# Designing a minibinder against the ferric uptake regulation protein

Our target is the ferric uptake regulation protein of Alphaproteobacteria, from a family of metal-sensing gene regulators.

Target sequence: MQNIQINNEPRINRICIMGMLRRKDIKLTKQRVALASLLFNLPSGHVTAEELHDETKRNELKISLATVYNTLNHFADNGLIKTLQVDNQKTFFDTNTDHHYHYKYKDKLQDIRISDLEIKYNPKSVPEGKKVASIDIVINLRDE

Starting minibinder, 63 residues: MLNLDIDELSPEEKEIAKKFLKEFFRKYIDPDFVEDVERGEFNDDDLEFLYEVYEEFLKMVYQ

Co-folded model of the target and the binder:
Amino acid sequence: MQNIQINNEPRINRICIMGMLRRKDIKLTKQRVALASLLFNLPSGHVTAEELHDETKRNELKISLATVYNTLNHFADNGLIKTLQVDNQKTFFDTNTDHHYHYKYKDKLQDIRISDLEIKYNPKSVPEGKKVASIDIVINLRDE
Amino acid sequence: MLNLDIDELSPEEKEIAKKFLKEFFRKYIDPDFVEDVERGEFNDDDLEFLYEVYEEFLKMVYQ
Repeated sequence: MQNIQINNEPRINRICIMGMLRRKDIKLTKQRVALASLLFNLPSGHVTAEELHDETKRNELKISLATVYNTLNHFADNGLIKTLQVDNQKTFFDTNTDHHYHYKYKDKLQDIRISDLEIKYNPKSVPEGKKVASIDIVINLRDE
Repeated sequence: MLNLDIDELSPEEKEIAKKFLKEFFRKYIDPDFVEDVERGEFNDDDLEFLYEVYEEFLKMVYQ
């Protein structure tokens, strides 16, 4: 039997959501505020456009999948969220923009604790005239 | 107008609420958003949205 919460207050209110958008120079619209509010109040910090679109339907928001996808990419372009390209087949959107890495098991991502991973990186290996924008690591898991 | 029920407001009460909530948004939230809403038809969905944000702001400030 599914548990339905009668009092579903968001963990992050809309005032904070609007502030987050403005700090990233994202012009406020009702759709953007609604999508960001859903996104940042999901229990998982990793979502596909299809999963967020399903959440819009559960919340009776009339927002197309195309609009969800375009909005998520706009959020990522402005640095509100990150995109992760896993296996060149699926794009995930990650609300944790601090530099971190992921375990992947099937279609699920899980953050790796910073203490669980040691990475050696030589800054002098960067080609002249370039700087590192990001380092992305995905550790693929499977059943034993 | 602290406790609004949009469905129970008269047209005159809605106009008062619209004016108050737009000025609240201009001063404390985002004046560009108000201009966008004013360029479109300001409907009951817009009024409800502004009011919900206003209530959330009050909770943040006074609690």

The target's site combines nonpolar Ile15, Met18, Leu28 and Val33, polar Asn13 and Thr29, and positively charged Arg14, Arg22, Lys27 and Lys30. All structures and outcomes here are computed predictions, not measurements. Every replacement is in the binder, and each mutant is built from and compared with the incumbent, the best design so far.

## 1. Glu41Gly + Tyr62Asn

What verdict would you give Glu41Gly + Tyr62Asn for binding the target?

Result: Favourable; predicted binding goes up, and this mutant becomes the incumbent. Neither position 41, in a loop, nor position 62, in helix 3, touches the target steadily before or after, so the contacts do not explain the gain.

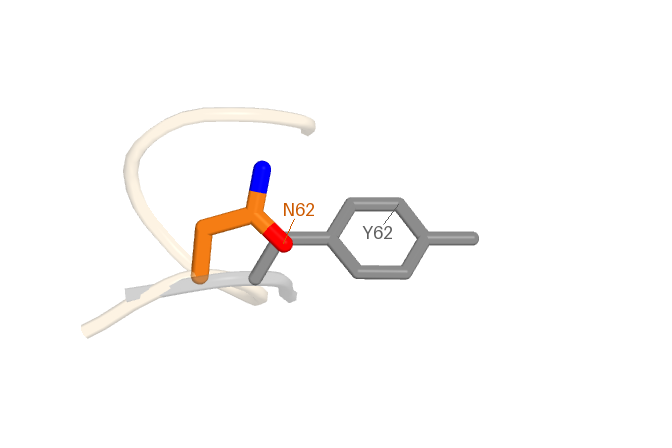
Tyr62Asn, with the old side chain gray and the new orange; target residues, blue in close-ups, are too distant to appear. Only one of the repeated predictions is pictured each time, with dashes for its possible hydrogen bonds; the discussion ignores those that don't recur across predictions.

## 2. Asp30Glu + Phe33Trp

Is it correct to say that Asp30Glu + Phe33Trp outperforms the incumbent?

Result: No; it is predicted to bind far worse, with no reliable placement on the target. In the incumbent, loop residue Asp30 rests against target Arg22 and Leu28, and Phe33 of helix 2 covers target Leu28, Thr29 and Lys30. Both replacements add size, perhaps more than this patch accommodates.

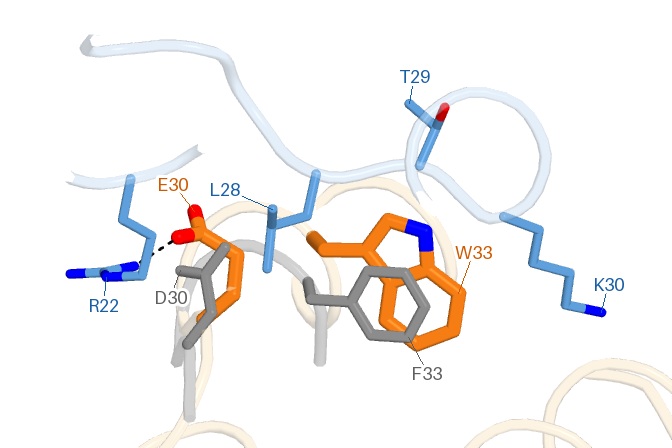
Asp30Glu + Phe33Trp beside target Arg22, Leu28, Thr29 and Lys30.

## 3. Glu56Leu + Phe57Tyr

Does Glu56Leu + Phe57Tyr tend to improve or spoil binding?

Result: It is predicted to spoil it badly, leaving the pose uncertain. Glu56, in helix 3, lies along target Arg14, pairs with its charge and hydrogen-bonds to its backbone. Leucine's side chain can make neither polar interaction. Meanwhile, tyrosine brings a hydroxyl to where Phe57 meets nonpolar target Ile15. Either could be costly.

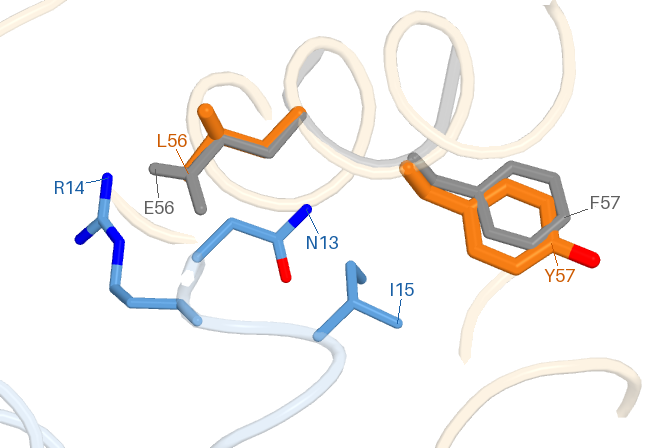
Glu56Leu + Phe57Tyr overlaid on the earlier pose, near target Asn13, Arg14 and Ile15.

## 4. Phe49Gln + Phe57Tyr

Tighter or looser binding after Phe49Gln + Phe57Tyr?

Result: Much looser, by prediction, with no dependable pose. Phe49, in helix 3, spans target Met18, Lys30 and Val33, a largely greasy surface that polar glutamine probably suits poorly. Phe57Tyr again alters the contact with target Ile15, so we cannot separate the effects.

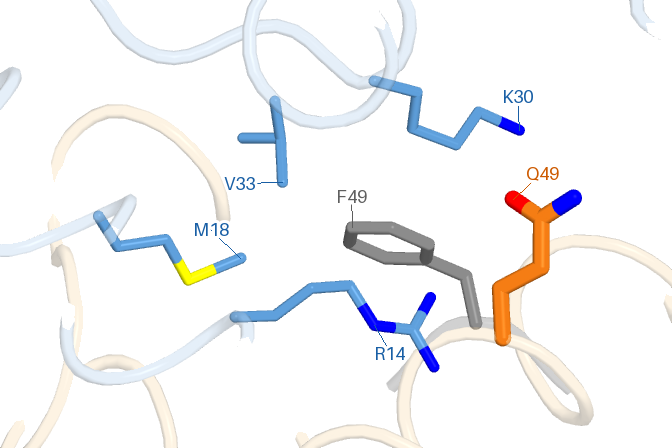
Phe49Gln overlaid on the earlier pose, near target Arg14, Met18, Lys30 and Val33.

## 5. Phe25Tyr + Phe33Gln

How would you judge Phe25Tyr + Phe33Gln?

Result: Very unfavourable; predicted binding drops and the placement becomes uncertain. Phe25, in helix 1, only grazes target Met18, whereas Phe33 sits across target Leu28, Thr29 and Lys30. Losing that ring is a plausible cause, though the new hydroxyl at position 25 may contribute.

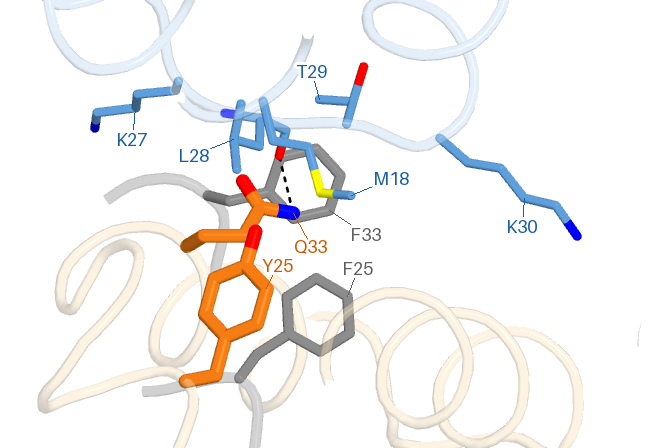
Phe25Tyr + Phe33Gln beside target Met18, Lys27, Leu28, Thr29 and Lys30.

## 6. Phe49Trp + Leu50Met

Does Phe49Trp + Leu50Met outperform the incumbent?

Result: Yes; it is predicted to bind better, and both replacements carry forward. Trp49 keeps target Lys30 and Val33 but gives up Met18, while position 50 has no steady target contact either way. Elsewhere, binder Ile29 picks up target Met18 and binder Val53 reaches target Arg14, although Glu56 loses its backbone hydrogen bond. The broader ring may settle the binder differently, but Met50 could share the credit.

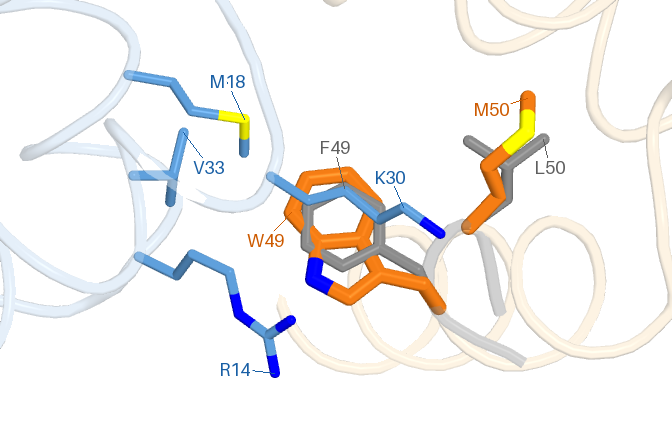
Phe49Trp + Leu50Met beside target Arg14, Met18, Lys30 and Val33.

## 7. Trp49Phe + Val53Asn

Would you expect Trp49Phe + Val53Asn to help or harm binding?

Result: It is predicted to harm it severely, and no convincing pose emerges. Trp49 had covered target Lys30 and Val33, and Val53, also in helix 3, target Arg14 and Met18. Since earlier designs dock with Phe49, suspicion falls mainly on asparagine, which puts a polar amide at a nonpolar contact.

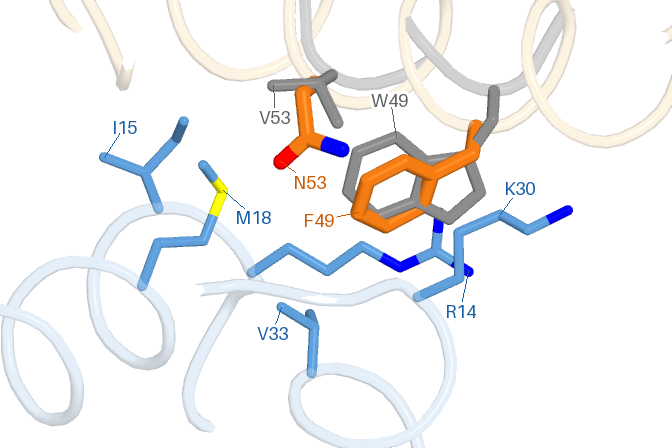
Trp49Phe + Val53Asn beside target Arg14, Ile15, Met18, Lys30 and Val33.

## 8. Val53Ile + Glu55Leu

Is binding tighter or looser with Val53Ile + Glu55Leu?

Result: Tighter, by prediction, and this is our new incumbent. Ile53 meets target Arg14 and Met18 just as valine did, and its extra carbon may fill the space better. Glu56 regains its hydrogen bond to the backbone of target Arg14. Position 55 stays clear of the target, though leucine could act through helix 3.

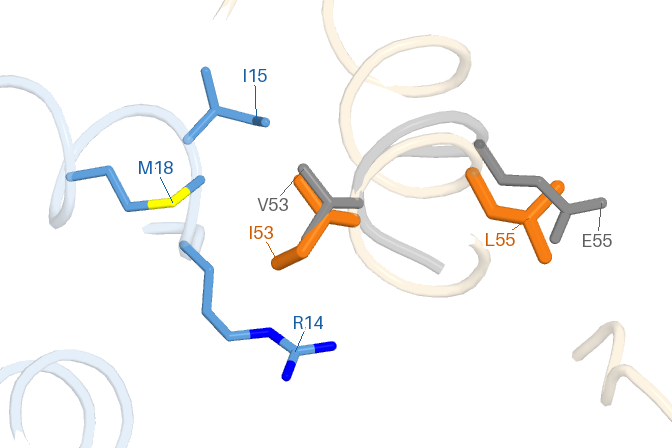
Val53Ile + Glu55Leu beside target Arg14, Ile15 and Met18.

## 9. Phe33Tyr + Phe57Leu

What is your verdict on Phe33Tyr + Phe57Leu?

Result: Strongly unfavourable; predicted binding goes down. Where Phe33 pressed against target Leu28 and Lys30, tyrosine merely brushes them, suggesting that even an added hydroxyl disturbs the fit. Leu57 still reaches target Ile15, but offers less surface than phenylalanine.

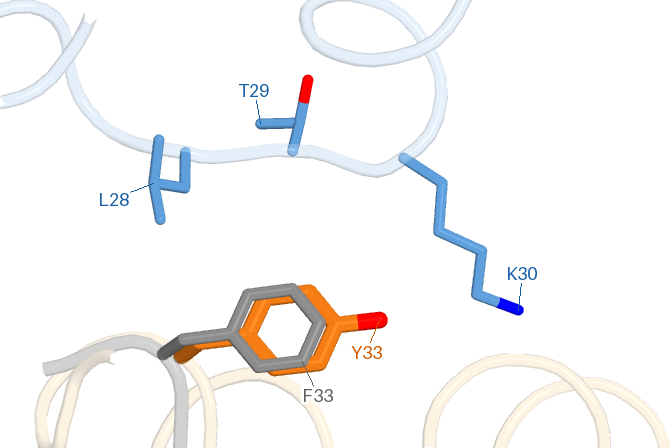
Phe33Tyr beside target Leu28, Thr29 and Lys30.

## 10. Ile29Val + Trp49Tyr

Is it fair to say that Ile29Val + Trp49Tyr beats the incumbent?

Result: No; its predicted binding is far weaker. Val29, in helix 1, retains isoleucine's contact with target Met18 and its backbone hydrogen bond to target Arg22. Tyr49 keeps target Lys30 but trades Val33 for Met18. Both side chains shrink, which may loosen the packing, yet these modest contact changes hardly explain so large a loss.

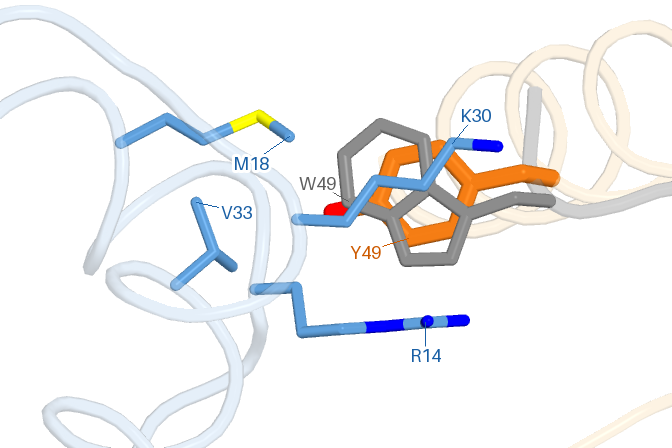
Trp49Tyr beside target Arg14, Met18, Lys30 and Val33.

## 11. Val37Leu + Ile53Val

Does Val37Leu + Ile53Val improve binding or spoil it?

Result: It is predicted to spoil it. Back at valine, position 53 keeps target Met18 but loses Arg14. That fits a preference for isoleucine without proving it, because position 37 in helix 2 also changes, albeit with no steady target contact before or after.

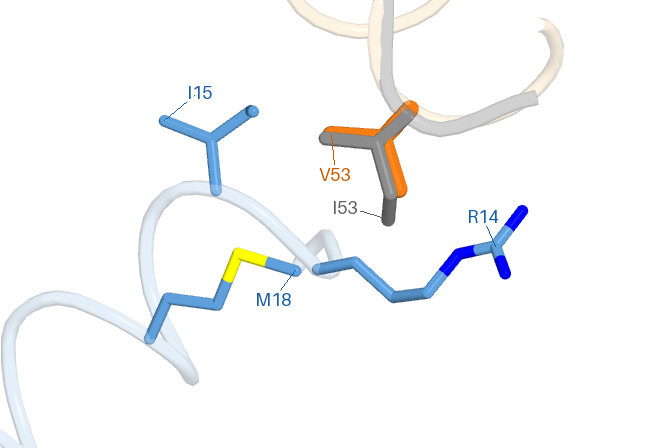
Ile53Val beside target Arg14, Ile15 and Met18.

## 12. Ile29Met + Asp36Leu

Tighter or looser after Ile29Met + Asp36Leu?

Result: Far looser in the prediction, with no trustworthy placement. Asp36, in helix 2, forms a salt bridge with target Lys27 that leucine cannot supply. Flexible methionine may also fit less well than branched Ile29, which touches target Met18 and bonds through its backbone to target Arg22.

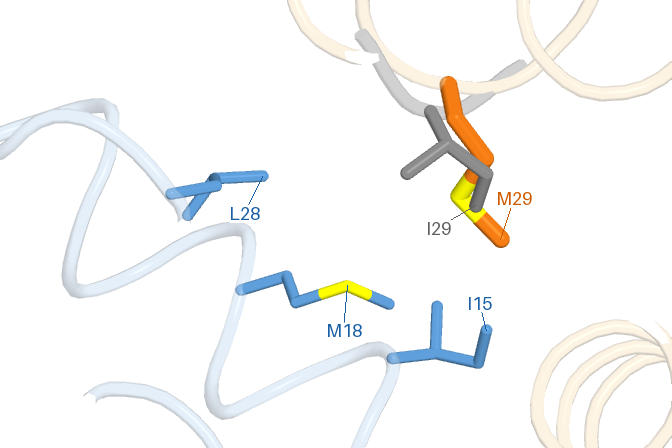
Ile29Met overlaid on the earlier pose, near target Ile15, Met18 and Leu28.

## 13. Glu56Arg + Met60Trp

What verdict does Glu56Arg + Met60Trp deserve?

Result: Very unfavourable; predicted binding falls and the pose is unresolved. Arginine replaces Glu56's salt bridge to target Arg14 with a like charge, probably causing repulsion. Tryptophan may also crowd target Ile15, which Met60 of helix 3 had covered.

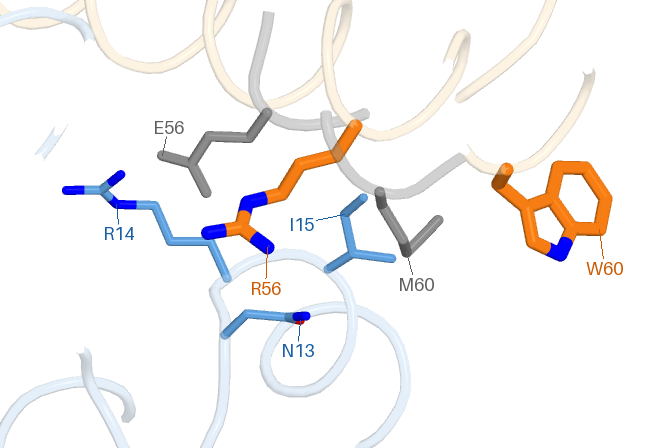
Glu56Arg + Met60Trp beside target Asn13, Arg14 and Ile15.

## 14. Asp36Gly + Glu56Leu

Would it be correct to rank Asp36Gly + Glu56Leu above the incumbent?

Result: No; predicted binding is much worse, without a reliable pose. The mutant removes the acidic partners of both target Lys27 and target Arg14, and glycine may destabilize helix 2 as well.

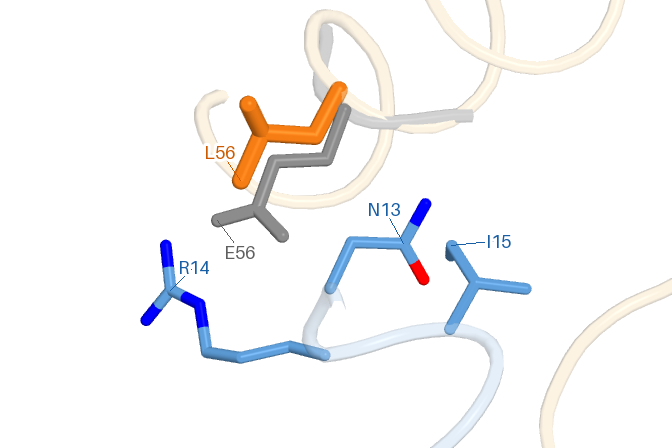
Glu56Leu overlaid on the earlier pose, near target Asn13, Arg14 and Ile15.

## 15. Glu56Arg + Met60Leu

Is Glu56Arg + Met60Leu likely to improve or spoil binding?

Result: It is predicted to spoil it greatly, again leaving the placement uncertain. Leucine is a milder substitute than tryptophan for Met60 against target Ile15, yet the outcome is similar. This points toward the shared charge reversal facing target Arg14, although Glu56Arg is never tested alone.

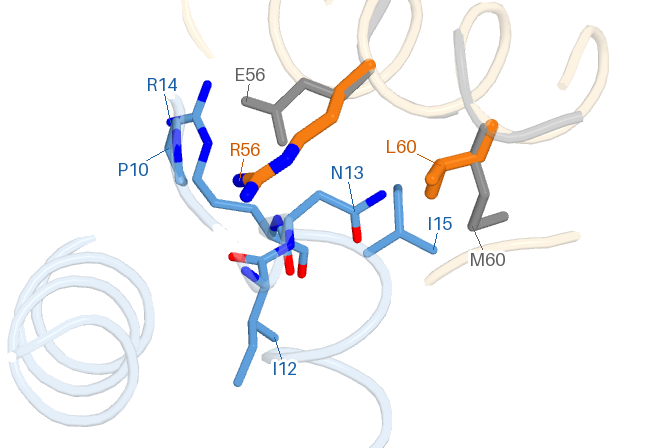
Glu56Arg + Met60Leu overlaid on the earlier pose, near target Pro10, Ile12, Asn13, Arg14 and Ile15.

## 16. Asp30Met + Phe57Leu

Does binding tighten or loosen with Asp30Met + Phe57Leu?

Result: It is predicted to loosen greatly. Met30 keeps target Leu28 but loses Arg22, whose charge presumably suits aspartate better. Leu57 still touches target Ile15. Elsewhere, binder Ile29 leaves target Met18 and Glu56 loses its backbone hydrogen bond, suggesting a wider shift.

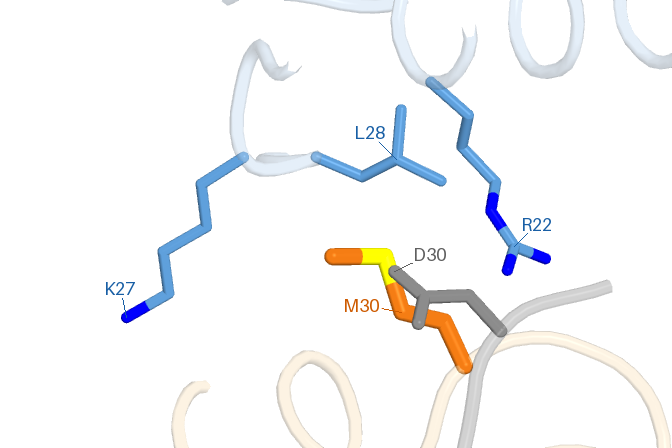
Asp30Met beside target Arg22, Lys27 and Leu28.

## What the target wants

Mutant 8 is the best overall, carrying Glu41Gly + Phe49Trp + Leu50Met + Val53Ile + Glu55Leu + Tyr62Asn. It has a confidently modelled interface and is predicted to bind far better than the starting design.

Final sequence: MLNLDIDELSPEEKEIAKKFLKEFFRKYIDPDFVEDVERGGFNDDDLEWMYEIYLEFLKMVNQ

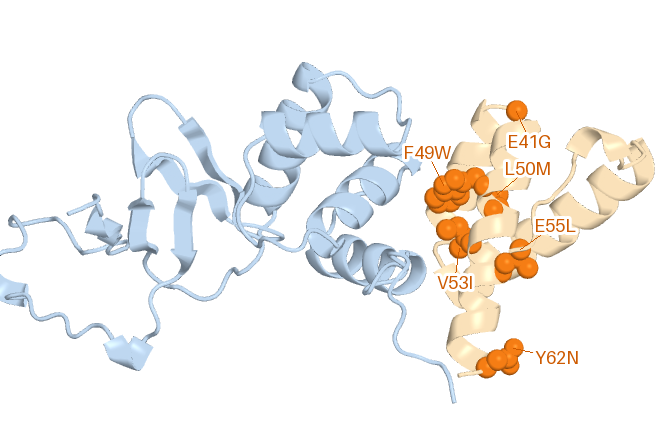
The final complex, with the target pale blue, the binder pale orange and side chains that differ from the start as orange spheres.

Because replacements come in pairs, individual preferences remain inferences. The predictions favor a nonpolar centre: binder Ile29 on target Met18, Phe33 on target Leu28 and Lys30, Trp49 on target Lys30 and Val33, Ile53 on target Arg14 and Met18, and Phe57 and Met60 on target Ile15.

Around it, they favor acidic binder residues facing the target's positive charges: Asp30 by Arg22, Asp36 with Lys27, Asp46 with Lys30, and Glu52 and Glu56 with Arg14. Of these, Asp46 and Glu52 are never varied.

The predictions argue against removing or reversing those charges, putting polar amides at binder positions 33, 49 or 53, and exchanging Phe33 or Phe57 even for similar residues. At the interface, they favor modestly larger hydrophobic side chains at positions 49 and 53, with the surrounding contacts preserved.